User: The target is a YgaB-like protein from Bacillales: MAVFEELVGRQMKIMDKLLALQSDIERCQEFEKTLTALGEMEELEALQKEIACKKRELDEIQELFQKQTKQVIMTFQKLEEPSSL

The starting binder is a nanobody: QVQLQESGGGLVQAGESLRLSCAASGGTSSIYSSGWFRQAPGKEREFVASIIWSDGRSYAMDFVKGRFTISRDNSKNTLYLQMNSLKPEDTAVYYCAALNLSVILRRARFYQYWGQGTQVTVSS

Structure prediction before any mutation:
Amino acid sequence: MAVFEELVGRQMKIMDKLLALQSDIERCQEFEKTLTALGEMEELEALQKEIACKKRELDEIQELFQKQTKQVIMTFQKLEEPSSL
Amino acid sequence: QVQLQESGGGLVQAGESLRLSCAASGGTSSIYSSGWFRQAPGKEREFVASIIWSDGRSYAMDFVKGRFTISRDNSKNTLYLQMNSLKPEDTAVYYCAALNLSVILRRARFYQYWGQGTQVTVSS
Repeated sequence: MAVFEELVGRQMKIMDKLLALQSDIERCQEFEKTLTALGEMEELEALQKEIACKKRELDEIQELFQKQTKQVIMTFQKLEEPSSL
Repeated sequence: QVQLQESGGGLVQAGESLRLSCAASGGTSSIYSSGWFRQAPGKEREFVASIIWSDGRSYAMDFVKGRFTISRDNSKNTLYLQMNSLKPEDTAVYYCAALNLSVILRRARFYQYWGQGTQVTVSS
């Protein structure tokens, strides 16, 4: 019971990080359009490197989310077993 | 409404240290990075350093190499600038600024929120 609830709590925190990072990438991509229109090449190059770093981080968090989702499901299935003698 | 309030400026001798603070209030959930700019008399406002609130990554300009350190305290919504080995050319009004992007930008025109500034004077 306490282990399962802890796993669910961790999963919710990972989901929050994933959504926040996705929103952050979207804001950066909108600003990329602005810098492109202004011709600010140094700032644009720095922003593009930052977006690439954020996308790599997103991939890592998505993998962690998938792995921990499986752990939550397996733990829940053990709690539903009719008998554990 | 986001509000930024600087403190910690003053008069010091060359070689001494100062620590600037910038307290953020109102709408702080829309602030993703913050930084320091400075403006000496007769000069344009100049980027000094900035930091990303979420992960603490930071950048400082070469002219403050190893002398200035930017940091933040998320629980207090407060930005700091530790200024060591101060020189007379560091004399300026120092401004806290904030940005709605998790990125380090060096041009003042991209920053949305500004404090009123705090005077730092370094005598020789």

Where does it sit?

Advisor: On a mostly helical surface, where target Phe31, Leu35 and Leu38 form a hydrophobic patch. Nearby are the target's acidic Glu40, Glu42, Glu43 and Glu50 and basic Arg27 and Lys54. The binder's CDR3 loop makes most of the contacts. Numbering is sequential along each chain, not by an antibody scheme. All structures and outcomes here are computed, so they are plausible estimates rather than measurements.

User: The first candidate changes binder Asn100 to Thr, Arg109 to Trp and Phe110 to Trp, all in CDR3. Asn100 grazes target Arg27, Arg109 pairs with target Glu40, and Phe110 covers the hydrophobic patch. Is predicted affinity lower than at the start?

Advisor: Yes, far lower. No reliable pose emerges, though the bulky tryptophans may crowd the patch. The start remains the reference, meaning the best design so far.

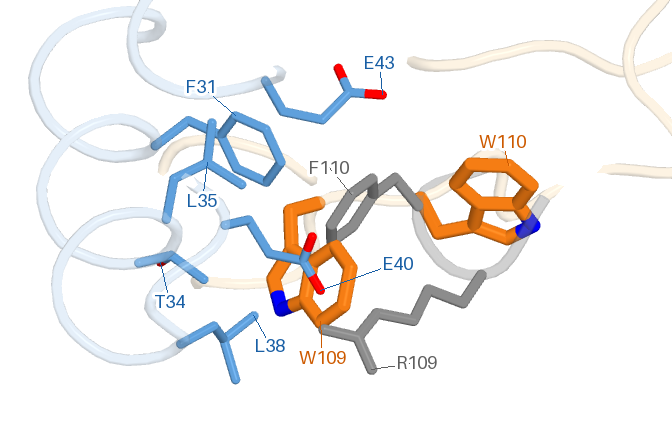
Phe110 to Trp and Arg109 to Trp, overlaid on the earlier pose near target Phe31 and Glu40, with old side chains gray, new ones orange and target residues blue. These views use one predicted model apiece and draw its polar contacts as dashes; the text goes by what most predictions agree on, which may be fewer bonds.

User: What's the verdict on Tyr32 to Arg in CDR1 with Ser102 to Pro in CDR3? Tyr32 hydrogen-bonds to target Arg27, and Ser102 has a backbone hydrogen bond with target Lys54.

Advisor: Favorable: stronger predicted binding, making this the reference. Arg32 forms a salt bridge with target Asp24, despite lying near the positive Arg27. Pro102 keeps the backbone bond and rests against that same aspartate. The charge pairing, a stiffer loop or both could explain the gain.

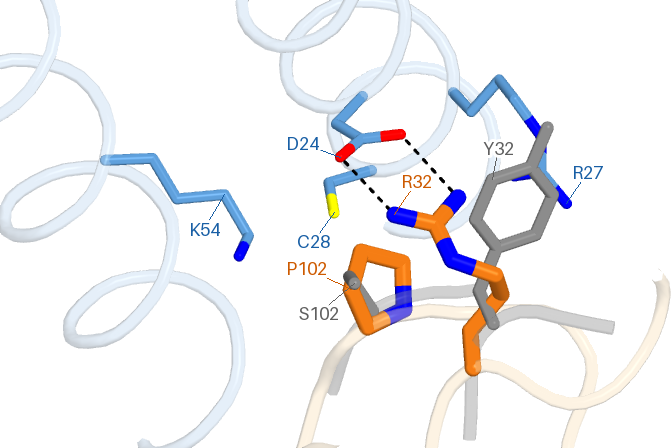
Ser102 to Pro and Tyr32 to Arg beside target Asp24, Arg27 and Lys54.

User: In CDR3, Leu105 touches target Phe31 and Glu43, while Arg107 pairs with target Glu40. Which way, if any, would Leu105 to Glu with Arg107 to Gly move binding?

Advisor: Sharply downward, in the prediction. The candidate has no dependable placement. Adding a negative charge and removing a positive one probably suits this acidic stretch poorly, and hydrophobic cover is sacrificed too.

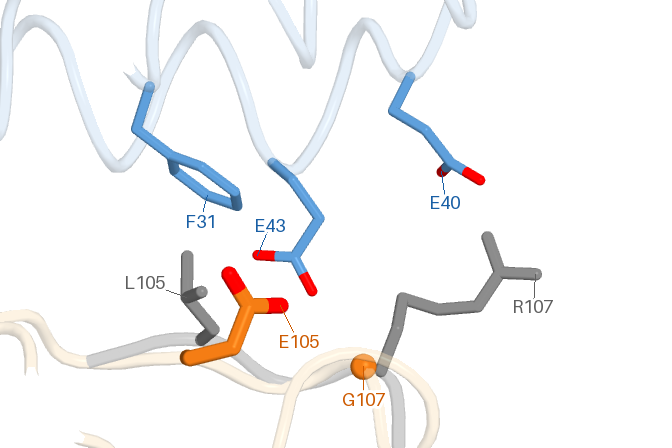
Leu105 to Glu and Arg107 to Gly, overlaid on the earlier pose near target Phe31, Glu40 and Glu43.

User: Take Ser33 to Thr in CDR1, with Leu99 to Phe and Leu101 to Thr in CDR3. Only Leu101 has steady contacts, with target Arg27 and Phe31. Claim: candidate and reference bind about equally. True or false?

Advisor: False; the candidate is predicted to bind better and becomes the reference. Thr101 lies against target Cys28 and Phe31, while Thr33 and Phe99 make no lasting contact. Binder Arg107 gains a salt bridge with target Glu43, although some backbone hydrogen bonds disappear. A smaller residue at 101 may let the loop settle differently, but no mutation can take sole credit.

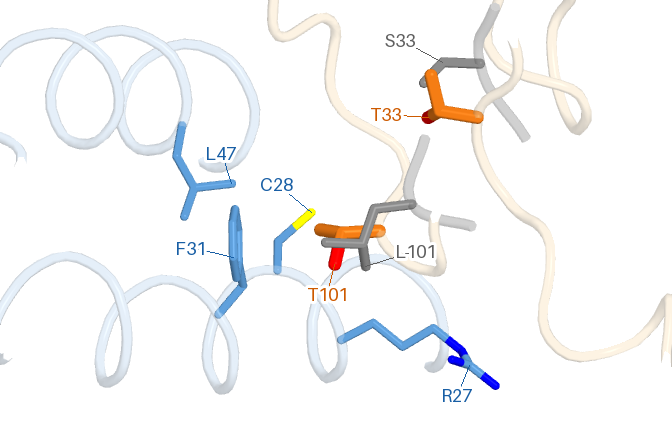
Leu101 to Thr and Ser33 to Thr, with target Arg27, Cys28 and Phe31.

User: Binder Ser30, in CDR1, brushes target Arg27, and Arg107 pairs with target Glu40 and Glu43. Does Ser30 to Asp with Arg107 to Lys retain less affinity?

Advisor: No, predicted affinity is about the same, so the reference stands. Asp30 gains a salt bridge and backbone bond with target Arg27, while Lys107 pairs with target Glu42 and Glu43. Either positive side chain may serve at 107, or the mutations may offset each other.

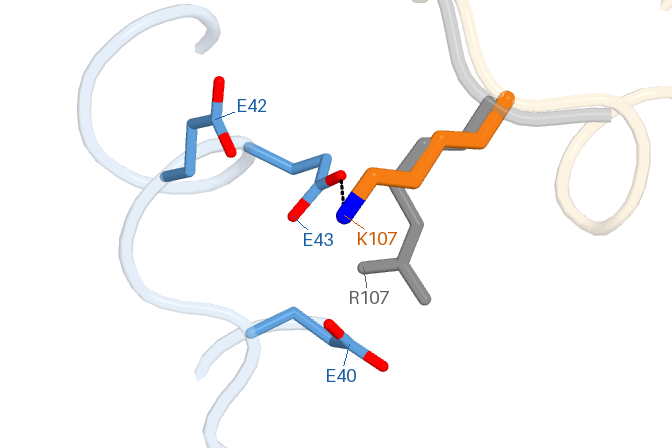
Arg107 to Lys among target Glu40, Glu42 and Glu43.

User: What's the verdict on Arg32 to Lys with Arg109 to Phe? Arg32 pairs with target Asp24 but sits close to target Arg27; Arg109 pairs with target Glu40.

Advisor: Favorable: computed binding strengthens, and both mutations enter the reference. The pose shifts, leaving Lys32 without a steady partner and Phe109 against target Thr34. Binder Phe99 now reaches target Phe31, and Thr101 hydrogen-bonds to target Arg27. Added packing and reduced repulsion may outweigh the lost salt bridges.

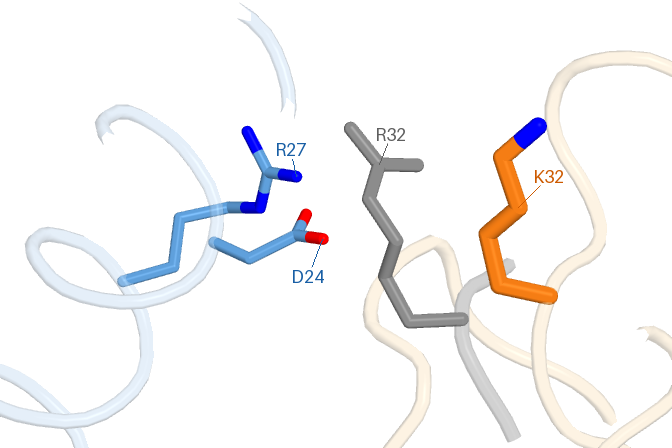
Arg32 to Lys, with target Asp24 and Arg27.

User: Binder Thr101 now touches target Asp24, Arg27 and Phe31, and Phe110 covers target Phe31, Thr34 and Leu35. Where would Thr101 to Asp with Phe110 to Asn move binding?

Advisor: Far downward, as modelled. The binder adopts a different pose, with Asp101 against target Ile14 and Leu64, and Asn110 skimming target Lys17. These more polar replacements probably cannot hold the original hydrophobic patch.

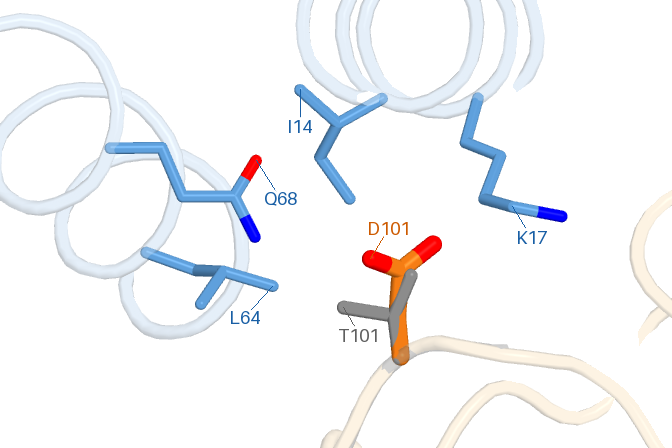
Thr101 to Asp near target Ile14, Lys17 and Leu64, with the old binder overlaid on the new pose.

User: Consider Asn100 to Tyr, Phe109 to Tyr and Phe110 to Leu. The old residues respectively graze target Arg27, touch target Thr34 and cover the patch. True or false: binding stays about equal?

Advisor: False; predicted binding is worse. Tyr100 makes a backbone bond with target Arg27, and Tyr109 touches target Leu38 and hydrogen-bonds to target Glu40. Leu110 meets target Leu35 and Glu43 but misses Phe31. Losing that aromatic contact may cost more than the new bonds return.

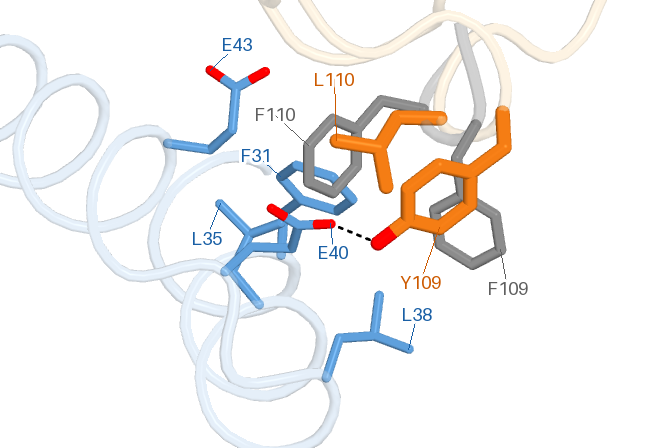
Phe110 to Leu and Phe109 to Tyr near target Phe31, Leu35 and Glu40, with the old binder overlaid on the new pose.

User: Binder Arg57, in CDR2, pairs with target Glu50, and Thr101 hydrogen-bonds to target Arg27. Does Arg57 to Lys with Thr101 to Arg retain less affinity?

Advisor: Yes, much less is predicted, and no trustworthy pose appears. Lysine preserves the charge at 57, so the likelier problem is a long, positive side chain at 101 beside target Arg27.

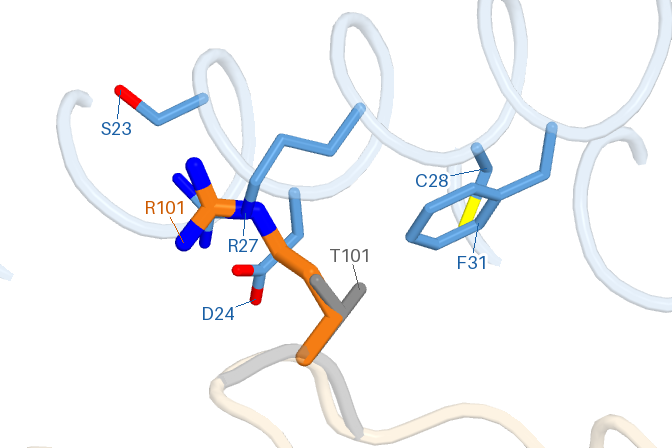
Thr101 to Arg, overlaid on the earlier pose near target Asp24, Arg27 and Phe31.

User: What's the verdict on Asn100 to Met, Arg106 to Ser and Phe110 to Tyr? Asn100 skims target Arg27, Arg106 has packing and a backbone bond with target Glu43, and Phe110 covers the patch.

Advisor: Unfavorable: much weaker predicted binding. The placement is too uncertain to read contacts. Serine removes a positive charge near the target's glutamates, and tyrosine brings a hydroxyl to a nonpolar surface; either could hurt.

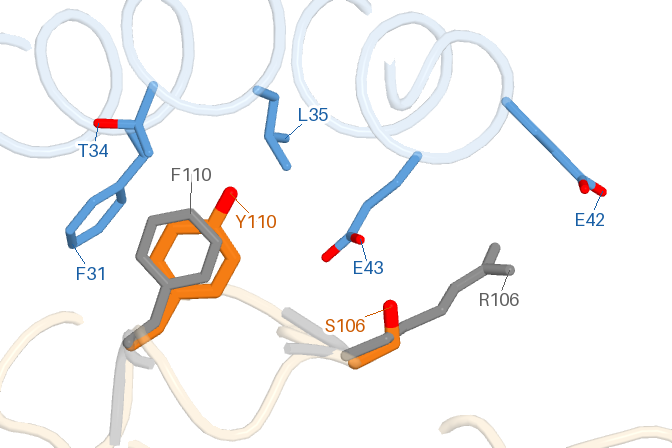
Phe110 to Tyr and Arg106 to Ser, overlaid on the earlier pose near target Phe31, Leu35 and Glu43.

User: Binder Phe99 and Thr101 both touch target Phe31, and Thr101 bonds to target Arg27. Which way would Phe99 to Leu with Thr101 to Leu move binding?

Advisor: Steeply downward, by prediction. Leu99 has no steady contact, and Leu101 touches target Asp24, Arg27, Cys28 and Phe31 but lacks threonine's hydrogen bond. Binder Val103 also leaves target Phe31. Since this restores the starting leucines while keeping Thr33, it suggests that Phe99, Thr101 or both matter.

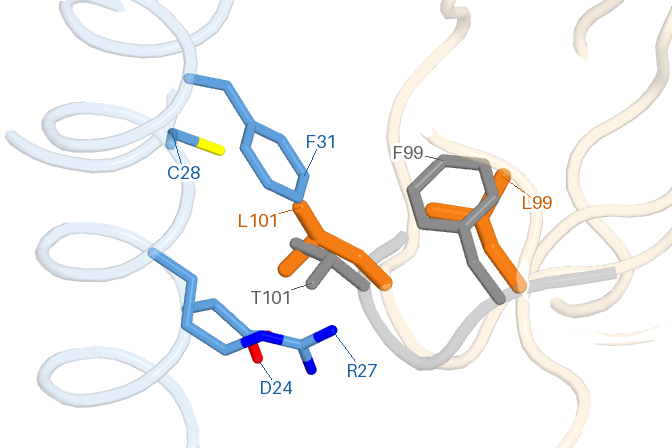
Thr101 to Leu and Phe99 to Leu, with target Arg27, Cys28 and Phe31.

User: Binder Val103 sits against target Cys28, Phe31 and Glu50, and Phe110 shares that phenylalanine. True or false: Val103 to Pro with Phe110 to Met binds about as well as the reference?

Advisor: False; it is expected to bind far worse. No convincing complex emerges. Proline may distort the loop here, and flexible methionine may be a poor substitute for a flat ring.

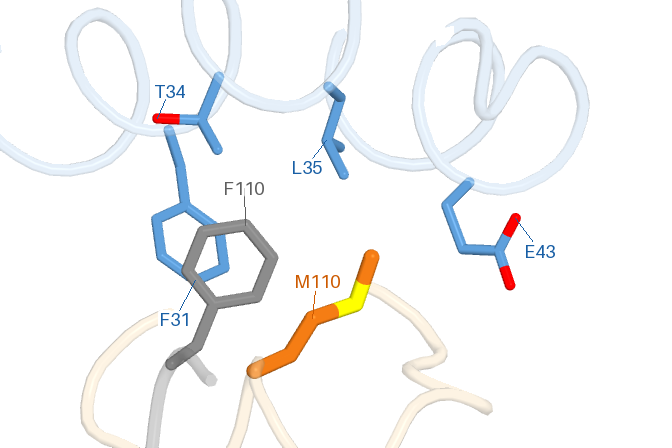
Phe110 to Met, with target Phe31, Thr34 and Leu35.

User: Does Thr101 to Glu with Phe109 to Thr retain less affinity? Thr101 contacts target Asp24, Arg27 and Phe31, while Phe109 rests on target Thr34.

Advisor: Yes, far less in the prediction. Glu101 forms a salt bridge with target Arg27, but the pose shifts: Thr109 has no steady partner, Phe99 leaves target Phe31, and binder Asp55 approaches target Glu50 and Glu57. Lost packing and repulsion probably outweigh the new pairing.

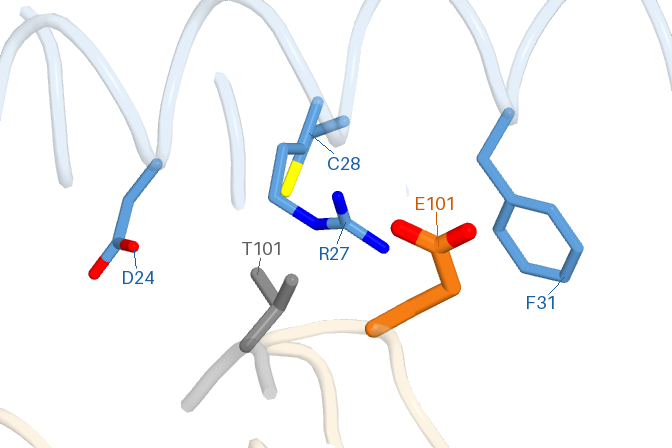
Thr101 to Glu beside target Asp24, Arg27 and Phe31.

User: What's the verdict on Thr101 to Ala with Pro102 to Ser? Both old residues touch target Asp24, and they bond to target Arg27 and Lys54 respectively.

Advisor: Unfavorable: weaker computed binding. Ala101 touches target Arg27 and Phe31 without the hydrogen bond, and Ser102 keeps the backbone bond. Neither rests on target Asp24. Threonine's hydroxyl, proline's rigidity or both may be missed.

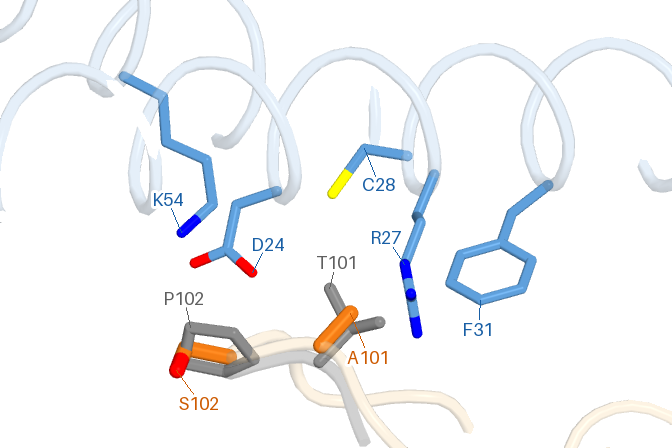
Thr101 to Ala and Pro102 to Ser, with target Asp24, Arg27, Phe31 and Lys54.

User: Where would Thr101 to Leu with Phe110 to Tyr move binding? Both old side chains lie against target Phe31.

Advisor: A long way downward, as predicted. There is no reliable pose to explain it. Each substitution has appeared in another much weaker candidate, though never alone, so the blame cannot be divided.

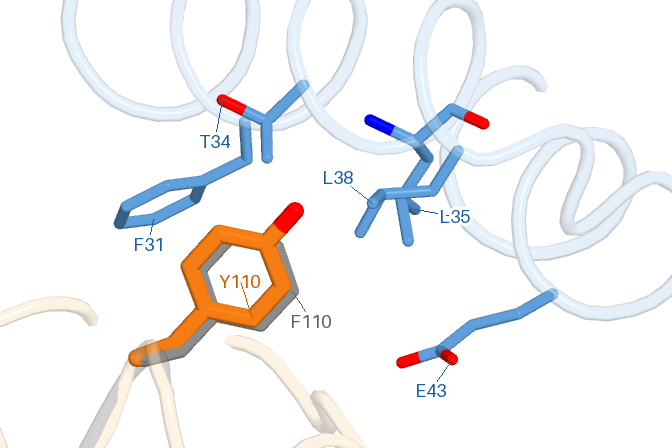
Phe110 to Tyr, overlaid on the earlier pose near target Phe31, Thr34 and Leu35.

User: Change those same neighbors of target Phe31 differently: Thr101 to Tyr with Phe110 to Tyr. True or false: binding about equals the reference's?

Advisor: False; modelled binding is far worse. Both tyrosines touch target Phe31, but the pose shifts. Binder Phe99 loses that ring, Val103 leaves target Cys28, and Arg106 loses its backbone bond with target Glu43. The added bulk may displace the loop.

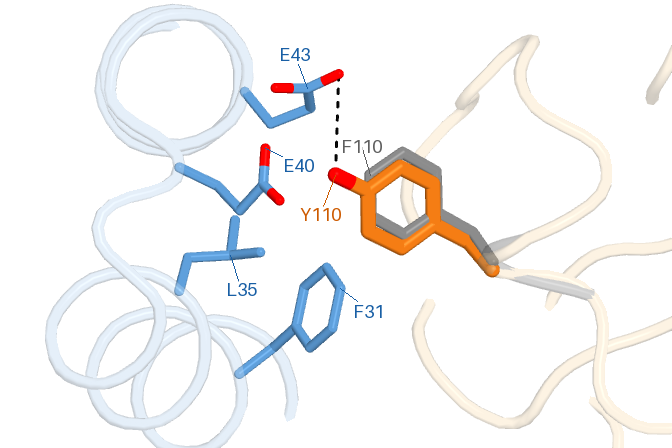
Phe110 to Tyr near target Phe31, Leu35 and Glu43, with the old binder overlaid on the new pose.

User: Which design is best overall?

Advisor: The one carrying Tyr32 to Lys, Ser33 to Thr, Leu99 to Phe, Leu101 to Thr, Ser102 to Pro and Arg109 to Phe. It is predicted to bind far better than the start, with moderate confidence in its interface.

Its sequence is: QVQLQESGGGLVQAGESLRLSCAASGGTSSIKTSGWFRQAPGKEREFVASIIWSDGRSYAMDFVKGRFTISRDNSKNTLYLQMNSLKPEDTAVYYCAAFNTPVILRRAFFYQYWGQGTQVTVSS

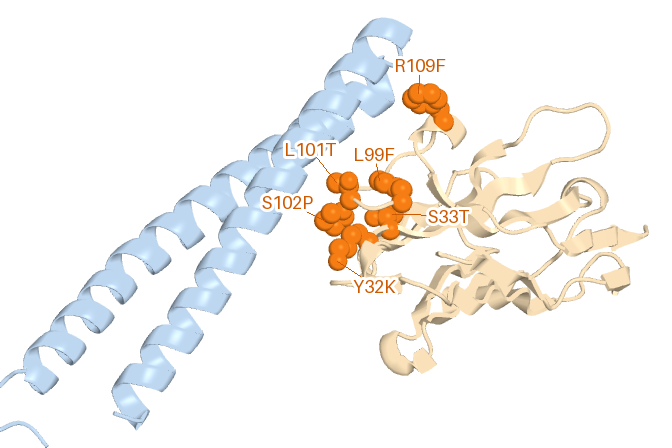
The final complex, with the target pale blue, the binder pale orange and side chains that differ from the start as orange spheres.

User: What does this target want from a binder?

Advisor: The predictions favor hydrophobic cover around target Phe31, supplied by binder Phe99, Val103, Leu105 and Phe110, with Phe109 on target Thr34. They favor a small, hydroxyl-bearing threonine at 101, bonding to target Arg27, followed by proline against target Asp24. Positive side chains suit the acidic edges: binder Arg57 by target Glu50, Arg106 by target Glu43 and Arg107 by target Glu40.

They argue against bulk or charge at 101, replacing Phe110, and making binder positions 105 to 107 more negative. Every candidate combines mutations, so these preferences are inferences. Overall, the predictions favor preserving the packing around target Phe31 over trading it for a new salt bridge or hydrogen bond.